Designing a nanobody against YaeO

How can a binder cover an oily patch that is bordered by negative charge? The site on YaeO, the Rho-specific inhibitor of transcription termination from Planctobacterium marinum, poses this problem: a helix mixes hydrophobic and acidic side chains, and a nearby strand offers backbone groups for hydrogen bonding.

Target sequence: MLSCDLHDYLEIICMFHYEVSITLKNDTDIDGKALDVGLNAERQEVLTLESKSGIEAVLVEQIKLIEVLTPGARFKQVSLV

Starting nanobody: QVQLQESGGGLVQAGGSLRLSCAASGTSISSYTVGWYRQAPGKERELVAGIASSGLTVYADSVKSRFTISRDNAKNTVYLQMNSLKPEDTAVYYCAAKDRDERYERYWGQGTQVTVSS

Predicted complex (target, then binder):
Amino acid sequence: MLSCDLHDYLEIICMFHYEVSITLKNDTDIDGKALDVGLNAERQEVLTLESKSGIEAVLVEQIKLIEVLTPGARFKQVSLV
Amino acid sequence: QVQLQESGGGLVQAGGSLRLSCAASGTSISSYTVGWYRQAPGKERELVAGIASSGLTVYADSVKSRFTISRDNAKNTVYLQMNSLKPEDTAVYYCAAKDRDERYERYWGQGTQVTVSS
Repeated sequence: MLSCDLHDYLEIICMFHYEVSITLKNDTDIDGKALDVGLNAERQEVLTLESKSGIEAVLVEQIKLIEVLTPGARFKQVSLV
Repeated sequence: QVQLQESGGGLVQAGGSLRLSCAASGTSISSYTVGWYRQAPGKERELVAGIASSGLTVYADSVKSRFTISRDNAKNTVYLQMNSLKPEDTAVYYCAAKDRDERYERYWGQGTQVTVSS
């Protein structure tokens, strides 16, 4: 469950379609362009991104860290743990 | 039912200022993330500025320092103050609001025309 501030950061990242590197709690990484945050069919929060392998949906509760790769972005990373 | 209505557009000379308003009805937008977008003829719609419910603001590089987004929750309205306008700012300006809570639904206004003459 995210705080209001963390959720707002996710919305901003998706509004600008920032390029990000997402580190999951199992320490794997997923890189891509952030597209949107919403709910899957099970009503779980997902971050949708466009990676090299296509469109991926990542459970927000499994994210440990998001690094913003886009030059000039207002912030460089968001920790979700 | 949520509705957004933009106002404040018009014709202005380069270097001038306009203030756009996005008035919401049907719900309080205090918990919404609100963005101003613009679309010039023949171009894709682009985000200009955004404001989160916490007050966090972001701006496109092309409008930084010239435009200011703000919200007045008592009036259920989000504003875009546009200063030092350039002909390149000519576009239809739209506001959009996204509910983060139940369905992540996004609502759009009808748009207001801004024309900046040289």

Residues are numbered sequentially along each chain, without antibody-specific numbering. All structures and binding outcomes here come from computational prediction rather than measurement. Each variant changes the nanobody and is compared with the template, the best design so far.

1. What happens with G35N and S53T together? G35 in CDR1 grazes target M15, while S53 in CDR2 hydrogen-bonds to target D8. Result: The pair is predicted to impair binding. No reliable binding mode emerges. Both changes add bulk near the helix, so crowding is plausible, but neither can be singled out.

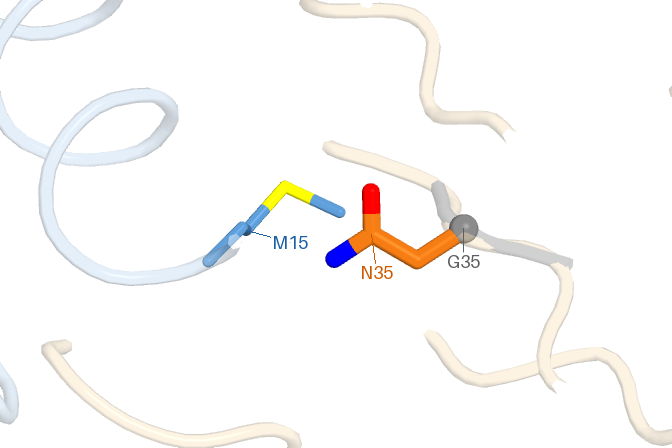
G35N near target M15, with the variant overlaid on the earlier pose, the old side chain gray, the new one orange and target residues blue. Throughout, dashed lines are the polar contacts of just the one model drawn; the discussion ignores those that don't recur across predictions.

2. How do T33S and Y104F fare? T33 in CDR1 rests on target M15. Y104 in CDR3 hydrogen-bonds to target H7 and E45 and lies along target V37, G38 and L39. Result: This variant is expected to be a weaker binder. Its placement is uncertain, and the missing tyrosine hydroxyl is only one possible cause.

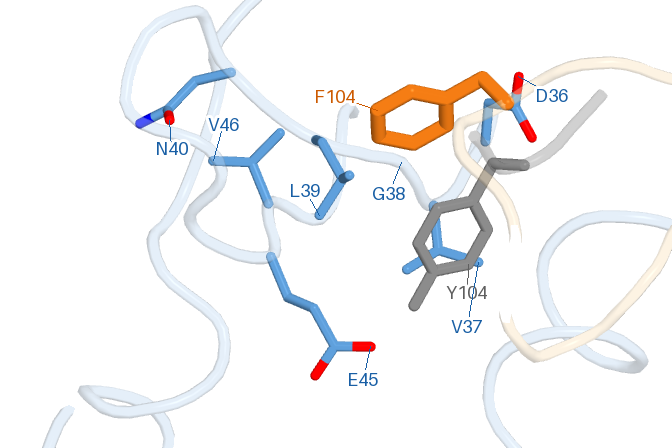
Y104F overlaid on the earlier pose, with target D36 to N40, E45 and V46.

3. What about V34L with Y104I? V34 in CDR1 only brushes target M15, whereas Y104 spans the target's helix and strand. Result: A loss is predicted. The nanobody finds no convincing position. Isoleucine lacks tyrosine's reach and hydroxyl, though V34L may also contribute.

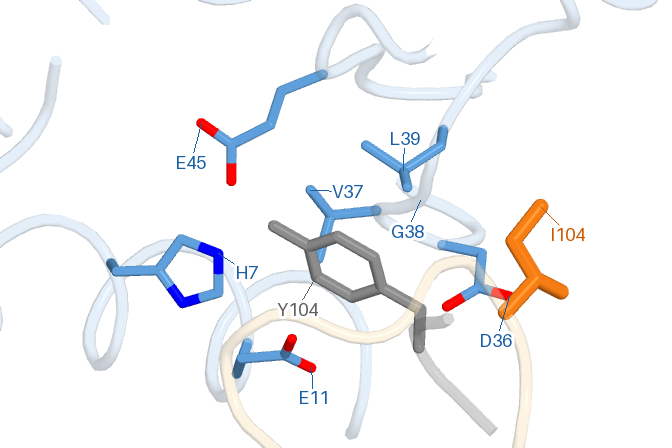
Y104I overlaid on the earlier pose, with target H7, E11, D36 to L39 and E45.

4. What does Y104E do alone, putting an acid where the ring meets target H7 and E45? Result: Predicted affinity is about the same, and the template stays. The pose shifts, and the E104 backbone hydrogen-bonds to target D36. Binder R106 loses its salt bridge to that residue, but binder R100 gains a backbone hydrogen bond with target H7, and binder D101 pairs with the backbone of target L39. These contacts may compensate, so tyrosine appears replaceable in at least one arrangement.

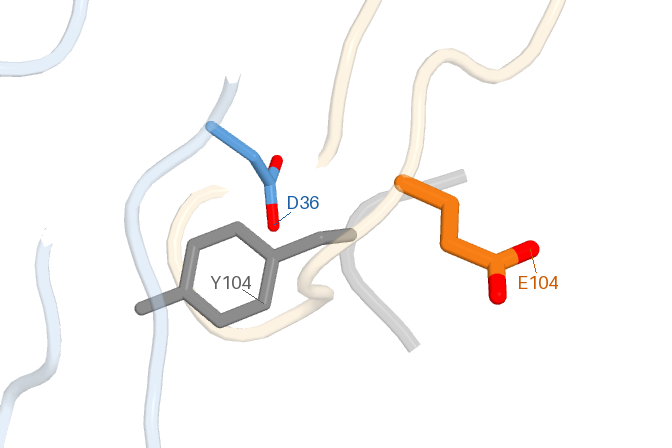
Y104E beside target D36, with the old binder overlaid on the new pose.

5. What follows from G50R in CDR2, where glycine makes glancing contact with target M15? Result: The change is expected to reduce affinity. No dependable complex is modelled. A long, charged side chain probably fits poorly against this hydrophobic part of the helix.

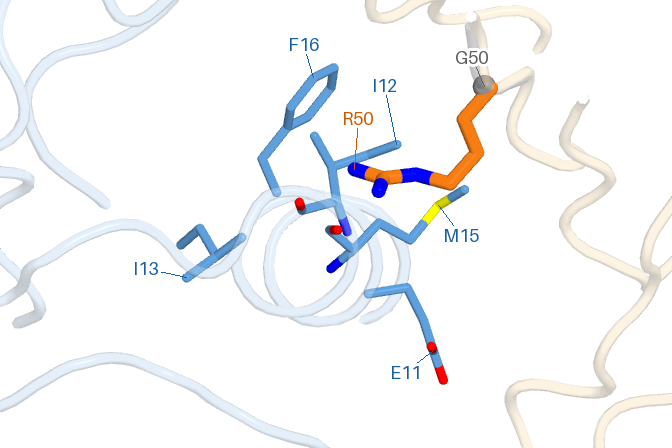
G50R overlaid on the earlier pose, with target E11, I12, I13, M15 and F16.

6. How do the amides of L56Q and Y104N compare with the originals? L56 in CDR2 leans on target Y9, and Y104 contacts target H7, E45 and the strand. Result: The combination is predicted to be harmful. The binding mode is unresolved. Both changes give up nonpolar surface, but their effects cannot be separated.

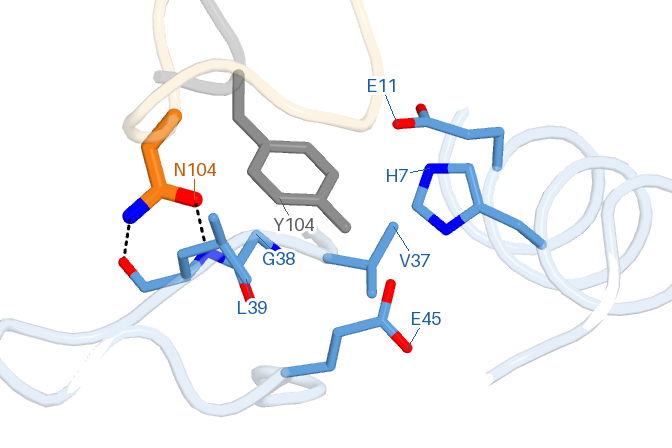
Y104N with target H7, E11, V37 to L39 and E45.

7. Does L56I alter how this position sits against target Y9? Result: It is predicted to be harmless, with no clear gain, so the template stays. Isoleucine also rests on target Y9, suggesting that either hydrophobic shape serves.

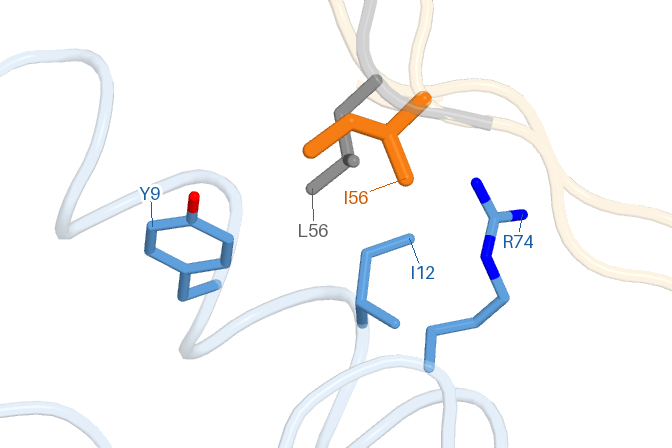
L56I with target Y9, I12 and R74.

8. What does V34F bring to a position that scarcely reaches target M15? Result: Binding is expected to be essentially unchanged, and the change is not kept. The ring remains just as peripheral, while binder T33 loses contact with target M15. The added bulk probably lies away from the interface.

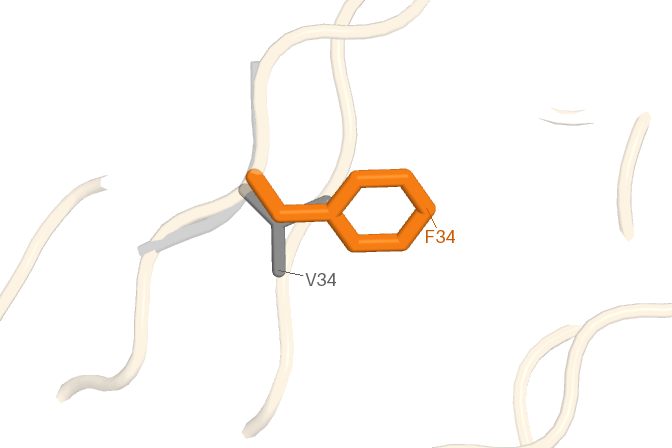
V34F, with no target residue close enough to be drawn.

9. What is the effect of S54A with D101Y? S54 in CDR2 hydrogen-bonds to target D8 through both side chain and backbone. D101 in CDR3 has no lasting target contact. Result: A large gain is predicted, and this becomes the template. In a shifted pose, A54 keeps the backbone bond and meets target C4, while Y101 lies against target L39. Binder T33 gains a hydrogen bond to target E11, binder A52 reaches target I12, and the backbone of binder S53 bonds to target D8. Salt bridges from binder K98 to target E11 and binder R100 to target D8 disappear. Better nonpolar contact and one less acid facing an acidic target may outweigh those losses, although neither change is isolated.

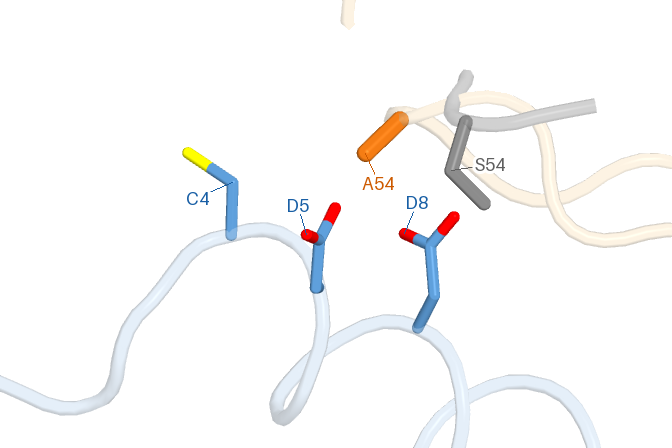
S54A with target C4, D5 and D8.

10. What happens when T33S joins E102S? T33 now hydrogen-bonds to target E11 and touches target M15. E102 in CDR3 just skims target V37. Result: The pair is expected to enhance affinity greatly, and both changes carry forward. S33 still touches target E11 but loses the hydrogen bond and the methionine contact. S102 only grazes target D36, V37 and G38. These contacts do not explain the gain, though removing negative charge near target D36 might. T33S also appeared in variant 2, with a different partner and template, so its own contribution is unclear.

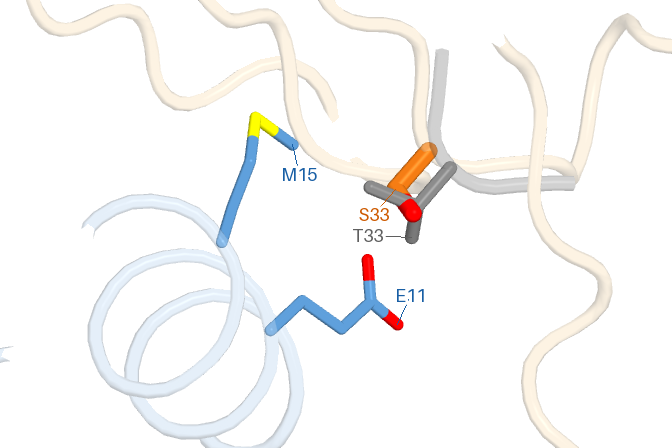
T33S with target E11 and M15.

11. Are two positive side chains interchangeable in K98R? K98 in CDR3 forms a salt bridge with target D36 and a hydrogen bond to the backbone of target V37. Result: Arginine is predicted to impair binding severely. It keeps both interactions, and binder A60 gains contact with target F16. However, binder S33 leaves target E11, and binder S53 loses a hydrogen bond to target D8. The larger head group may disturb the fit of the other loops.

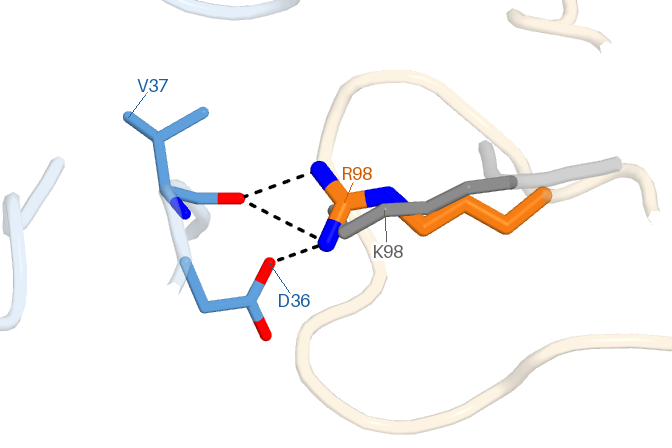
K98R with target D36 and V37.

12. What does Y101L do, given that Y101 rests on target L39 and now pairs with its backbone? Result: The variant is expected to be a weaker binder. Leucine preserves both contacts, but binder S53 loses a hydrogen bond to target D8. The broader ring may seat the nanobody better, though the local contacts do not show how.

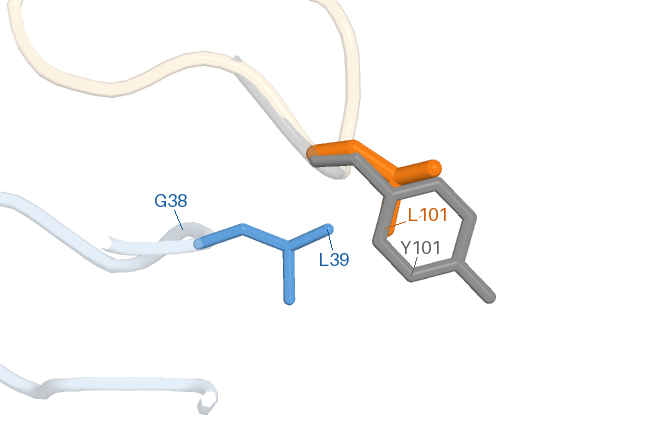
Y101L with target G38 and L39.

13. How does V58A fare in CDR2, where valine sits against target I12, F16 and R74? Result: It is predicted to improve binding and enters the template. Alanine touches the same residues. The contacts leave the reason open, but a lone methyl may fit this space more comfortably than a branched side chain.

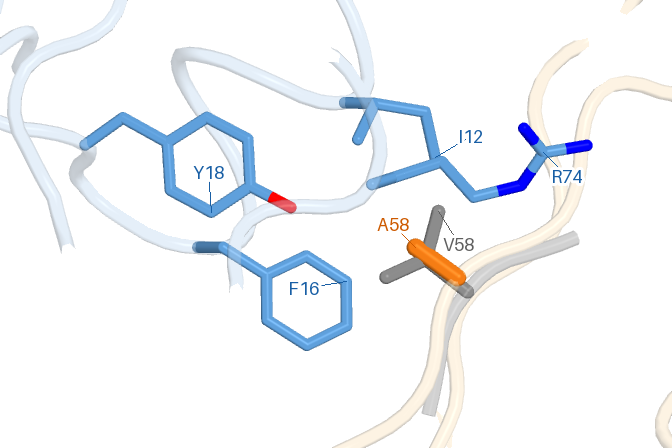
V58A with target I12, F16, Y18 and R74.

14. What does the added methyl of G35A do where glycine hardly meets target M15? Result: No clear change in affinity is predicted, so glycine stays. Alanine does settle against the methionine. There appears to be room for a methyl, but little reward for it.

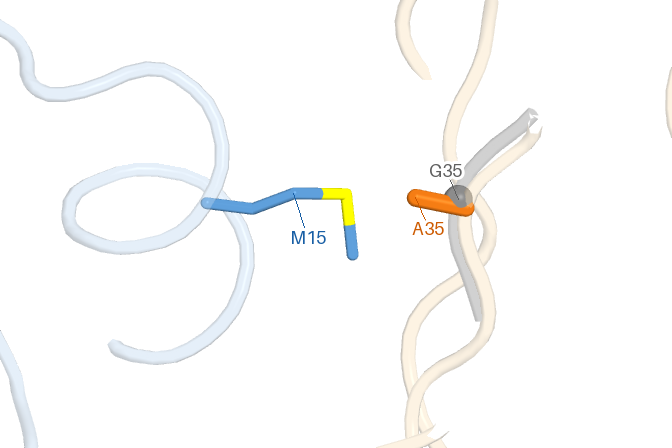
G35A beside target M15.

15. What comes of S33L with L56D? S33 touches target E11. L56 covers target D8, Y9 and I12, and its backbone hydrogen-bonds to that aspartate. Result: The predicted loss is large. L33 adds contact with target M15. D56 keeps the backbone bond and forms a salt bridge with target R74, which binder A58 no longer touches. It also abandons target Y9 and I12 and sits close to acidic target D5 and D8. Repulsion and lost hydrophobic contact are likely causes, though S33L may share the blame.

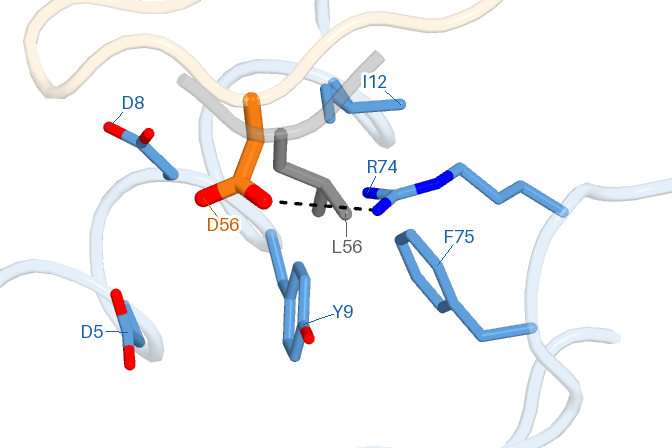
L56D with target D5, D8, Y9, I12, R74 and F75.

16. How do G50N and Y59F act together in CDR2? G50 lightly touches target I12, M15 and F16, and Y59 grazes target F16. Result: They are expected to reduce affinity sharply. N50 presses against target I12 and M15, while F59 stays marginal. Binder R106 reaches target M15, but binder S33 loses target E11 and binder A58 loses target R74. An amide wedged against the oily patch is a plausible cause, though Y59F is not tested alone.

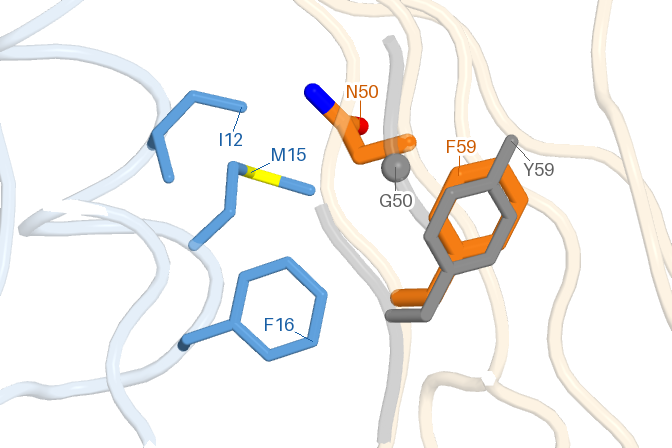
G50N and Y59F with target I12, M15 and F16.

17. What does G50D do by itself, where glycine skims the same patch? Result: It is predicted to be very harmful. Aspartate lies against target I12, M15 and F16. Binder R100 gains a salt bridge with target E45, but binder S33 again loses target E11. Together with the arginine and asparagine variants, this suggests that position 50 has little room for polar bulk, whatever its charge.

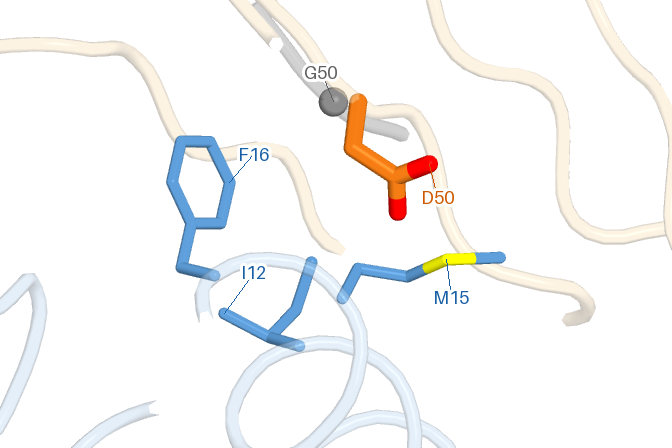
G50D with target I12, M15 and F16.

The best design overall is variant 13, which carries T33S, S54A, V58A, D101Y and E102S. It is expected to be a much stronger binder than the starting nanobody, and its interface is modelled with confidence.

Final sequence: QVQLQESGGGLVQAGGSLRLSCAASGTSISSYSVGWYRQAPGKERELVAGIASAGLTAYADSVKSRFTISRDNAKNTVYLQMNSLKPEDTAVYYCAAKDRYSRYERYWGQGTQVTVSS

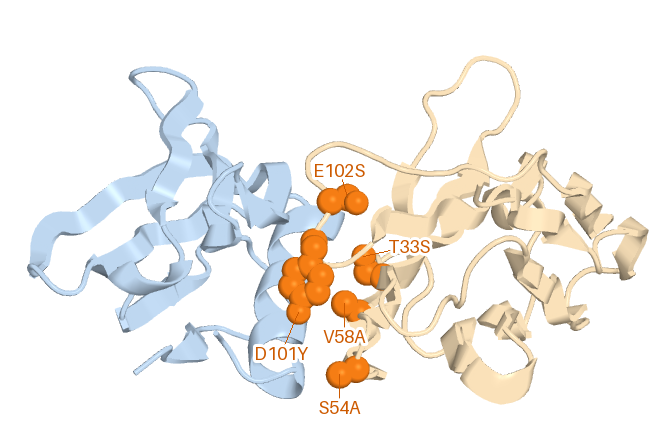
The whole final complex, with the target pale blue, the binder pale orange and side chains that differ from the start as orange spheres.

What, then, does this target want from a binder? Along the helix, the predictions favor a close fit built largely from small residues. The binder backbone from S53 to L56 hydrogen-bonds to target D8, binder S53 also bonds to target E11, and binder A54 meets target C4. Binder L47, A52 and A58 cover the patch of target I12, M15 and F16. Position 56 suits a hydrophobic side chain against target Y9, and position 50 is best left as glycine.

In CDR3, the predictions favor lysine at 98, bonding to the backbone of target V37, and tyrosine at 101, lying on target L39 and pairing with its backbone. Binder R100 engages target C4 and H7, while binder R103 and Y104 hydrogen-bond to target T48. Serines at 33 and 102 are favored as a pair.

The predictions argue against polar bulk at 50, arginine at 98 and leucine at 101, and, less directly, against acids at 56, 101 and 102. Here, fit appears to matter more than adding salt bridges.